A binder for this site on the outer membrane lipoprotein Blc from Alphaproteobacteria must handle mixed chemistry. Strands offer backbone hydrogen bonds, loops present aromatic and aliphatic side chains, and charged groups lie among them. All structures and binding outcomes here come from computation, not measurement.

The target sequence is: MKQSTAIKIATGVAAAAIGGLFLYSRATRPPVINPKVPQPARPVDLARYTGLWYELARHENRFQKNMDAVTAEYTLDPGGKVSIVNSGLCAGETERDVAEGHAIVADTQTGAKLKVSFFGPLYTGDYWVLDHGENYDWSIVGEPSGRYLWLLSRDPHPAADHLQMLFQRIESLGYDRWALRITQQSPIE

The starting minibinder, of 85 residues, is: SNFTDKEKQKLFEQIVEKIKEAAEEAGESASDGELEFTVEFSDDQREVAKFAIEEMQKSIDGKFVPKGLAEGFREFIEILEKTLQ

Computed backbone of the complex, before any changes:
């Protein structure tokens, strides 16, 4: 051991808690919108979970602030790792922001809890598929703090009654749907 | 190279938890505009902290992360570098 080093950091960036996609200071982390995050409702078959996902809604966070046209693409690699390409477009910009990372299964019983990394072999983020459609057409993704939530869909423009059902499911999982930001998706030709 | 990926992960999780706990505790007494806390790493944790800095810098330099996440990485790198001094 062991040197003791005092760290002085401006409030607002202090004590970055590295939890994967949720790198933030105490002062800028989003509020808790579900204090009792449920266990995943259904197991996940990773081979069926891969491919392109469109984000329909999220609890706003500093890393995606004002970002729309958000997509996530998952590829199952040899050896069972998942490659991740997240992409989105901030208002007024013409170039997409891209994040490349990996995920591994953390809960082999269900396959629904993953750890995510965007730098080398170090996994920082919790990724819980709280529920998904029987045909893998939608996914509700959270994590244990109850501060983050994403609604994902294979269809960027689902029918209104389908979207209503998805928000009702989010509420039944304990989240305040009115805290979610609707993610705008680009028109599809 | 001295640690397997699993050992690096375990040590990295310990580093993150130490920083989080120290910062949470310090936040109870923070002065306006500044948070002050103390963190100690074991020798093994110091080596993994150095590795984590290098990997985050590679991701930033390679543009594998968006601007907001890159900013978060830089903030975390600063914390780790100060702890390693």
């Amino acid at each position: 051991m062991k040197q003791s080093t005092a760290i002085k950091i401006a409030t607002g960036v202090a004590a970055a808690a590295i939890g994967g996609l949720f790198l933030y200071s105490r002062a800028t982390r989003p509020p808790v919108i579900n204090p009792k995050v449920p266990q995943p409702a259904r197991p996940v078959d990773l081979a069926r979970y891969t491919g392109l996902w469109y984000e329909l809604a999220r609890h706003e966070n500093r890393f995606q602030k004002n970002m729309d046209a958000v997509t996530a693409e998952y590829t199952l690699d040899p050896g069972g790792k998942v490659s991740i390409v997240n992409s989105g477009l901030c208002a007024g910009e013409t170039e997409r922001d891209v994040a490349e990372g990996h995920a591994i299964v953390a809960d082999t019983q269900t396959g629904a809890k993953l750890k995510v990394s965007f730098f080398g072999p170090l996994y920082t983020g919790d990724y819980w598929v709280l529920d998904h459609g029987e045909n893998y057409d939608w996914s509700i993704v959270g994590e244990p703090s109850g501060r983050y939530l994403w609604l994902l869909s294979r269809d960027p423009h689902p029918a209104a009654d389908h979207l209503q059902m998805l928000f009702q499911r989010i509420e039944s999982l304990g989240y305040d749907r009115w805290a979610l930001r609707i993610t705008q998706q680009s028109p599809i030709e | 190279s001295n640690f397997t990926d699993k050992e690096k992960q375990k040590l990295f999780e310990q580093i993150v938890e130490k920083i989080k706990e120290a910062a949470e505790e310090a936040g109870e007494s923070a002065s306006d505009g500044e948070l002050e806390f103390t963190v100690e790493f074991s020798d093994d944790q110091r080596e993994v902290a150095k590795f984590a800095i290098e990997e985050m810098q590679k991701s930033i330099d390679g543009k594998f992360v968006p601007k907001g996440l890159a900013e978060g990485f830089r903030e975390f790198i600063e914390i780790l570098e100060k702890t390693l001094q």

Each design is made from, and compared with, the best one so far, called the reference. Swaps always refer to the binder.

The first design, P66K, replaces a loop proline that rests against target Asp97 and Ala99. The swap is predicted to destabilize the complex greatly. No reliable bound arrangement emerges, perhaps because a long, charged side chain fits poorly against this target strand.

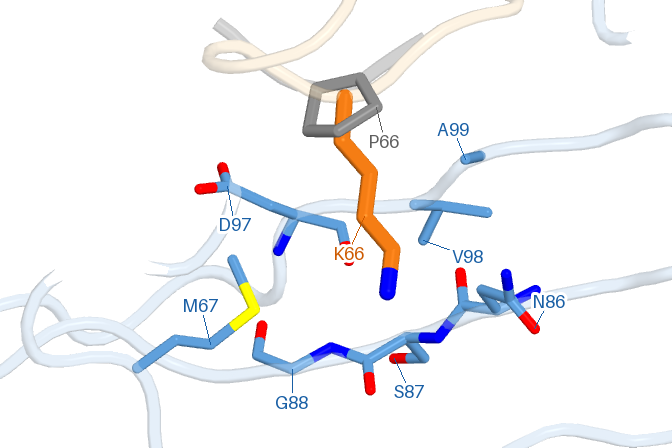
P66K is overlaid on the earlier pose near target Asp97, Val98 and Ala99, with the old side chain gray, the new one orange and target residues blue. The close-ups each come from a single predicted structure, whose polar contacts are dashed; the text follows the consensus of the predictions, so the two can differ.

A23V enlarges an alanine in the binder's first helix that has no steady target partner. It may render the binder far less potent than the reference. The binder can no longer be placed with confidence, which the contacts do not explain.

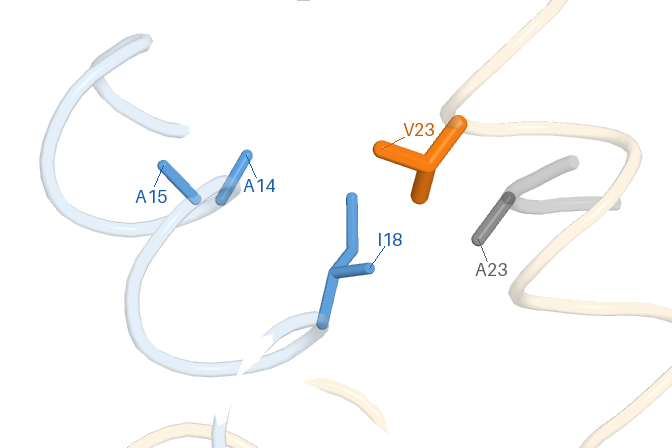
A23V is shown with target Ala14, Ala15 and Ile18.

Q9N/F12L alters the same helix, where Gln9 touches target Tyr123 and hydrogen-bonds to its backbone, and Phe12 lies against target Phe119, Leu122 and Thr124. If both swaps are introduced, binding is expected to weaken sharply. The modelled complex becomes uncertain. Both replacements are smaller and may fall short of their partners, but their effects cannot be separated.

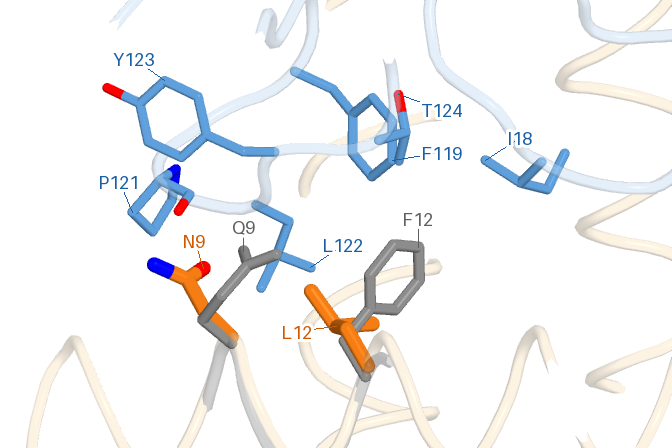
Q9N/F12L is overlaid on the earlier pose near target Phe119, Leu122, Tyr123 and Thr124.

E40L replaces a loop glutamate touching target Ser4. The computed outcome is a much less stable complex. No dependable pose remains; possibly leucine is a poor neighbour for the serine hydroxyl, to which it cannot hydrogen-bond.

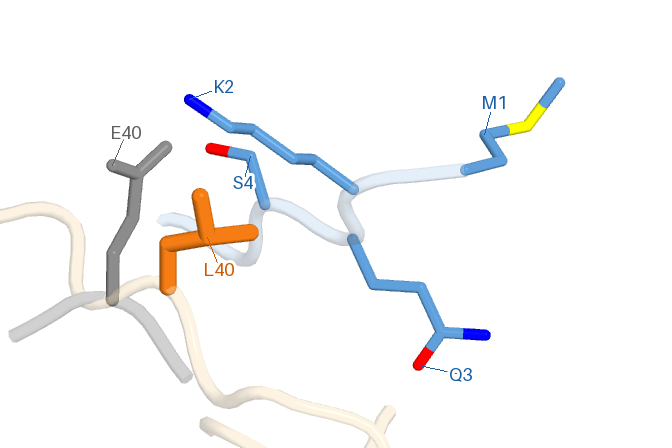
E40L is shown with target Lys2, Gln3 and Ser4.

F12I/L35D removes the ring beside target Phe119 and Leu122 and changes a strand leucine whose backbone pairs with target Ile9. The pair may make the binder far less potent. Its position on the target is unresolved, and either the lost ring or aspartate's poor fit to strand geometry could be responsible.

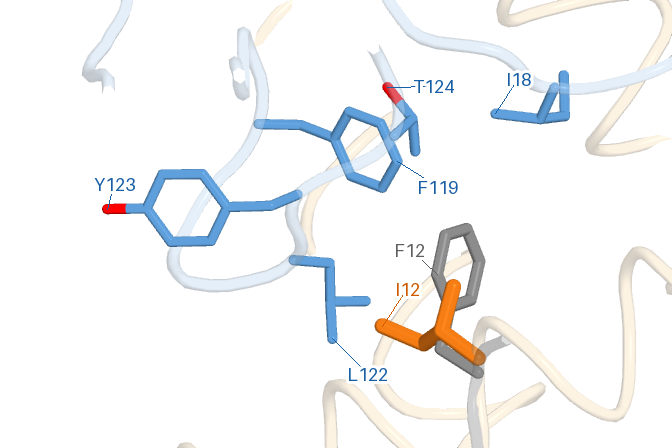
F12I is overlaid on the earlier pose near target Phe119, Leu122 and Thr124.

F64M/F73V changes a loop residue whose backbone bonds to target Glu100 and a third-helix ring that meets target Phe118 and Phe119. With these swaps, predicted binding weakens greatly. No convincing complex forms. Loss of aromatic packing at binder position 73 is a plausible cause, though it is not tested alone.

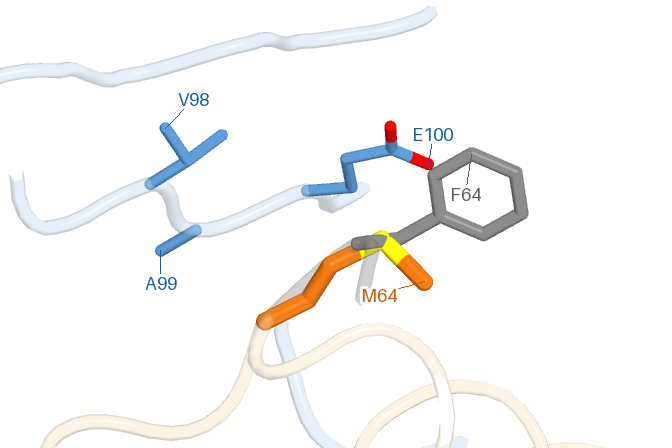
F64M is shown with target Val98, Ala99 and Glu100.

F12M changes only the ring that contacts target Phe119, Leu122 and Thr124. It strongly destabilizes the modelled complex, leaving no trustworthy pose. Since methionine is also nonpolar, the result suggests that this patch needs the broad, rigid face of a ring.

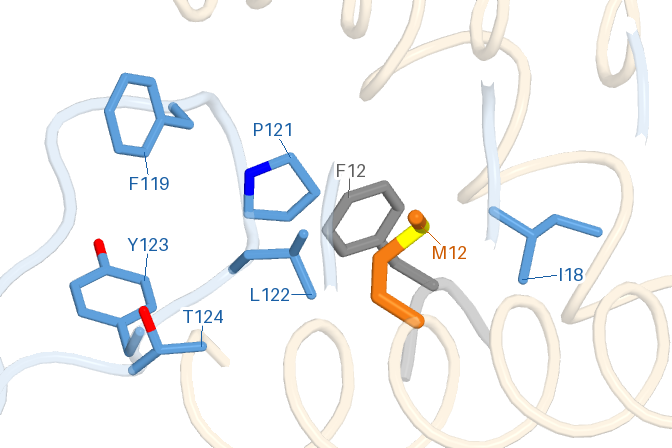
F12M is shown with target Phe119, Leu122 and Thr124.

G27E/F64K replaces a first-helix glycine that grazes target Arg26 and the loop phenylalanine paired with target Glu100. The swaps may render the binder more potent, and this design becomes the reference. Binder Glu27 hydrogen-bonds to the backbone of target Arg26, while Lys64 keeps the backbone pairing. Binder Glu24 and Thr83 gain contacts with target Tyr24 and Ile7, respectively. Replacing glycine may steady the helix, and lysine suits an acidic neighbour, so either swap could contribute.

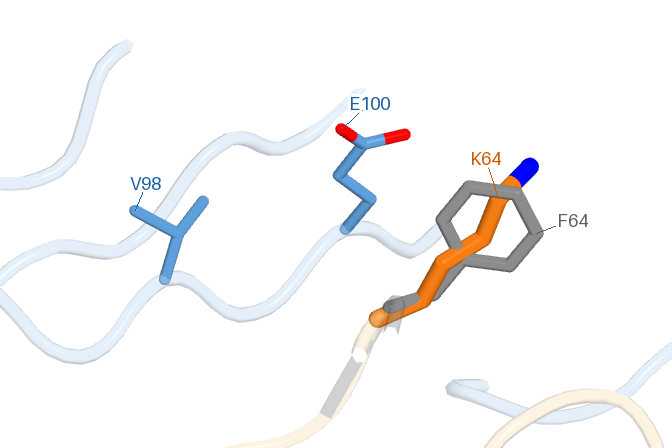
F64K is shown with target Val98 and Glu100.

V16M/E75Y changes a first-helix valine that brushes target Leu21 and a third-helix glutamate that touches target Val13 and forms a salt bridge with target Arg62. If the pair is introduced, binding is predicted to weaken. Methionine reaches target Thr124, and tyrosine bonds to the backbone of target Val13 while also covering Ala14, Ala15 and Tyr24. These gains may not repay the lost salt bridge and the separation of binder Glu24 from target Tyr24.

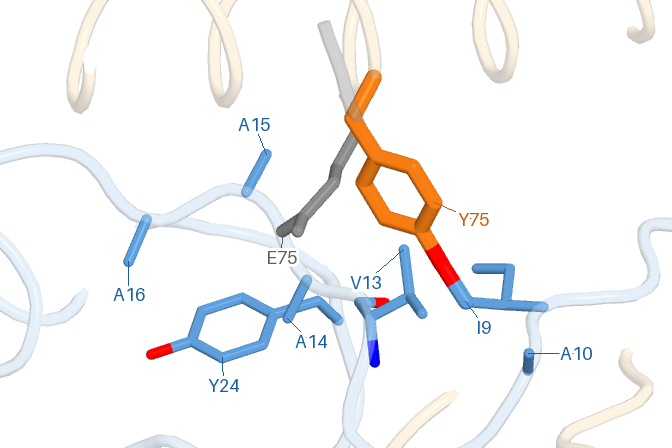
E75Y is shown with target Val13, Ala14, Ala15 and Tyr24.

A23V/L69M revisits the alanine without a steady partner and replaces a third-helix leucine lying against target Phe63 and Phe118. The pair stabilizes the predicted complex and is carried forward. Valine skims target Tyr24, and methionine rests on target Phe118. Binder Glu36 and Thr38 now meet target Ala6, and binder Glu40 hydrogen-bonds to target Ser4. Flexible methionine may settle better against the aromatic patch, but although A23V fared poorly alone, that was in a different background, so the credit remains uncertain.

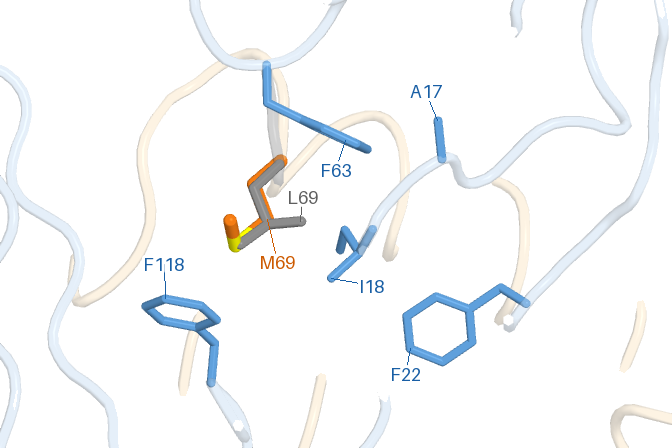
L69M is shown with target Phe22, Phe63 and Phe118.

F37M/V65W changes a strand phenylalanine lying across target Ile7 and Ile9 and a loop valine at the fringe of target Val98, Ala99 and Phe118. The binder is predicted to be less potent than the reference. Methionine retains the strand contacts and tryptophan presses on target Ala99 and Phe118, but contacts with target Ala6 and Pro121 give way to others at Lys2, Thr5 and Ile7. The altered bulk may shift the binder into a poorer fit.

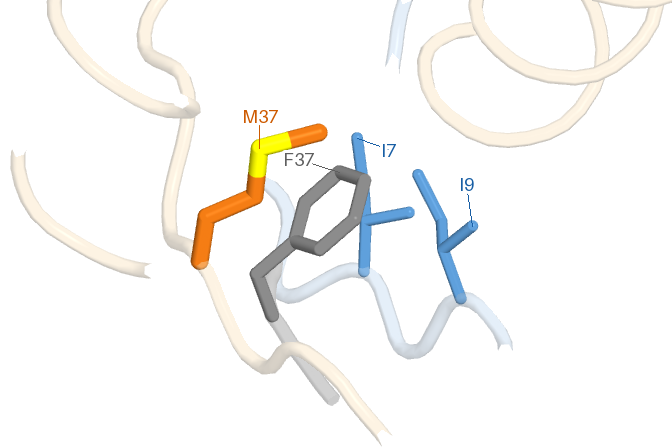
F37M is shown with target Ile7 and Ile9.

E34R/F51A reverses a strand charge beside target Lys8 and removes a second-helix ring that covers target Pro121 and Leu122. With both in place, computed binding weakens greatly. Arginine makes a backbone hydrogen bond to target Thr11, but alanine has no lasting contact, and binder Asp5 leaves target Pro121. Uncovering the nonpolar loop is a likely cost, although the charge reversal may add to it.

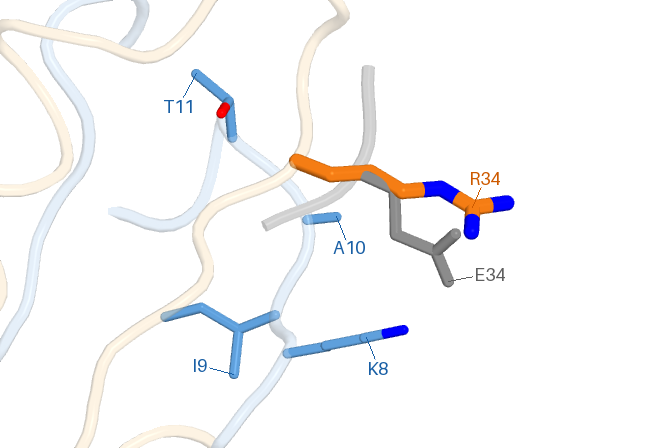
E34R is shown with target Lys8, Ile9 and Thr11.

F41L replaces a loop ring with no consistent target contact. The swap leaves predicted stability about unchanged and is not kept. Leucine only grazes target Lys2, and contacts gained and lost elsewhere apparently balance.

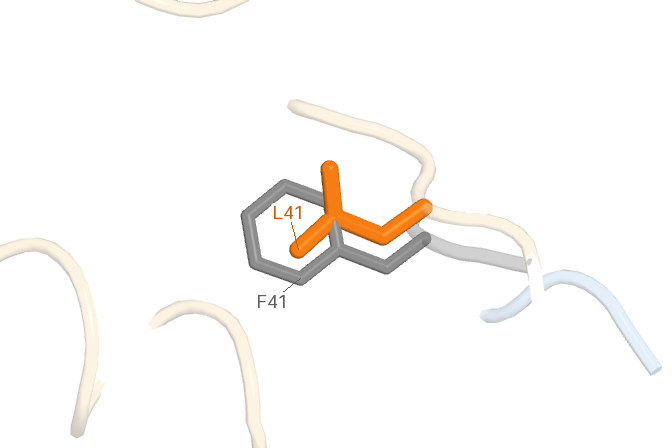
F41L is shown with no target residue close enough to draw.

P66T returns to the proline against target Asp97 and Ala99. It may render the binder more potent, and it enters the reference. Threonine keeps both contacts, touches target Val98 and pairs with its backbone, while binder Lys67 gains a salt bridge and a backbone hydrogen bond to target Asp97. Proline lacks the amide hydrogen needed to donate a backbone bond. Lysine has one yet fared poorly here in the starting design, so threonine's compact, strand-favoring shape probably matters too.

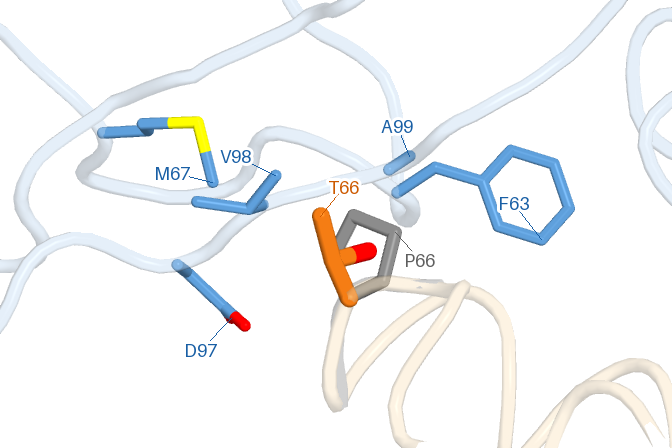
P66T is shown with target Asp97, Val98 and Ala99.

K20L replaces a first-helix lysine in glancing contact with target Tyr24. If it is introduced, binding is expected to weaken. Leucine and binder Glu24 both settle against that tyrosine, but binder Glu40 loses its hydrogen bond to target Ser4. That loss may matter, though the contacts give no clear explanation.

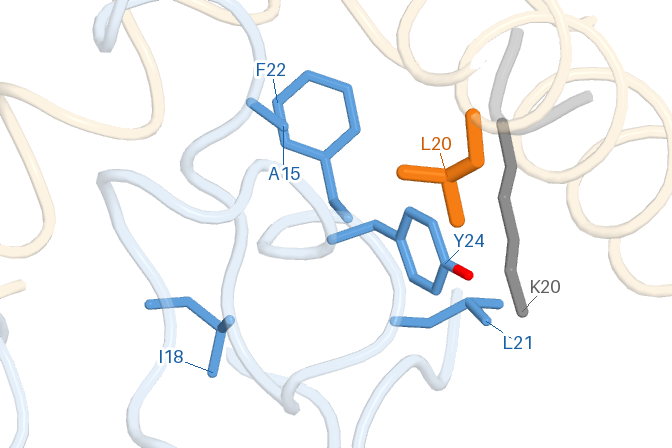
K20L is shown with target Leu21, Phe22 and Tyr24.

L35I alters the strand leucine that pairs with the backbone of target Ile9 and touches both Ile9 and Thr11. The modelled complex is about as stable as before, so the reference stands. Isoleucine loses target Thr11 but preserves both interactions with Ile9, which may be the ones that count.

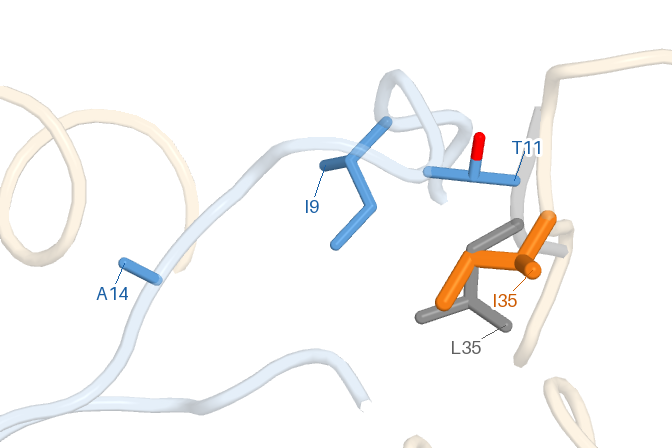
L35I is shown with target Ile9, Thr11 and Ala14.

D5I/F51L changes two helix residues resting on target Pro121, with the phenylalanine also covering target Leu122. The pair may leave the binder less potent than the reference. Isoleucine makes no steady contact, and leucine scarcely reaches the proline. As with F51A, thinner coverage of this loop is a likely cause, though neither swap is isolated.

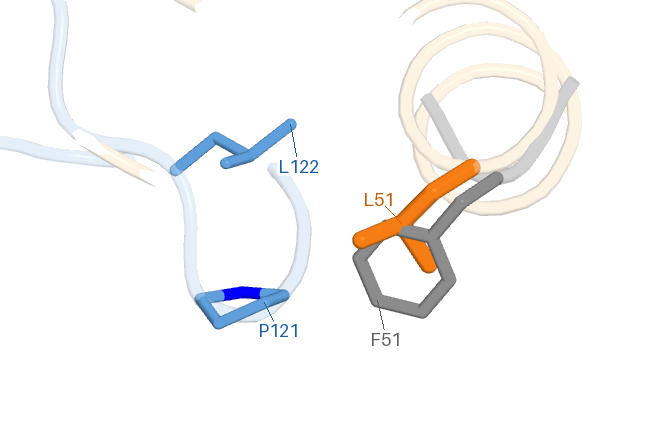
F51L is shown with target Pro121 and Leu122.

F12V/E27W replaces the ring against target Phe119, Leu122 and Thr124 and the glutamate beside target Arg26. If both are introduced, predicted binding weakens severely. No credible pose survives. Losing the ring could suffice, judging from F12M, so the effect of tryptophan is unknown.

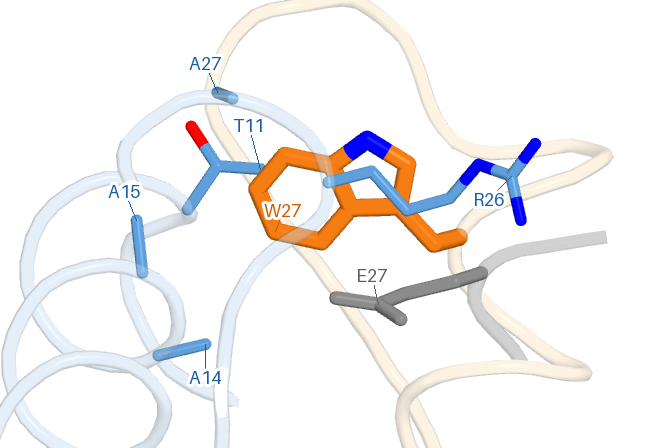
E27W is shown with target Ala14, Ala15 and Arg26.

The best design overall carries A23V/G27E/F64K/P66T/L69M. It has a confidently modelled interface and is predicted to bind far better than the start.

Its sequence is: SNFTDKEKQKLFEQIVEKIKEAVEEAEESASDGELEFTVEFSDDQREVAKFAIEEMQKSIDGKKVTKGMAEGFREFIEILEKTLQ

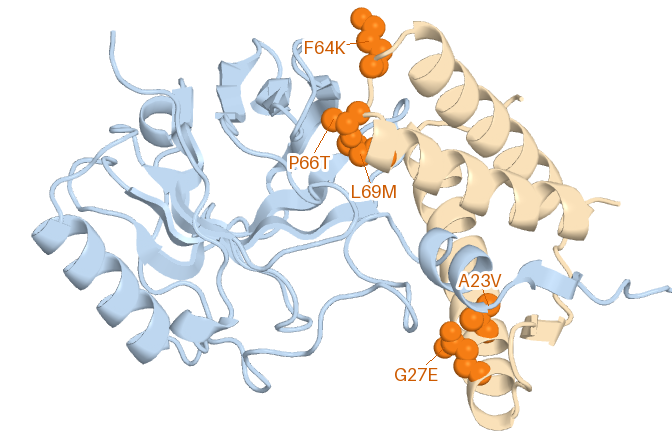
The whole final complex shows the target in pale blue and the binder in pale orange, with side chains that differ from the start as orange spheres.

The predictions favor a binder that covers the target's nonpolar loop, from Phe118 to Leu122, with aromatic rings. The evidence is strongest for binder Phe12, while Phe51 and Phe73 are supported by paired swaps, and flexible Met69 fits alongside them. They also favor backbone pairing in two places: nonpolar binder residues 35 (leucine or isoleucine) and 37 (phenylalanine) along target Ile9 and Ile7, and binder Lys64 and compact Thr66 along target Glu100 and Val98.

Around these contacts, the favored design sets binder Lys64 and Lys67 against the target's acidic groups, binder Glu75 against target Arg62, and binder Glu27 and Glu40 beside target Arg26 and Ser4. The predictions argue against shrinking the rings on the nonpolar loop, placing lysine at binder position 66, or trading the charges at binder positions 20 and 40 for leucine, even where a swap adds nonpolar contact.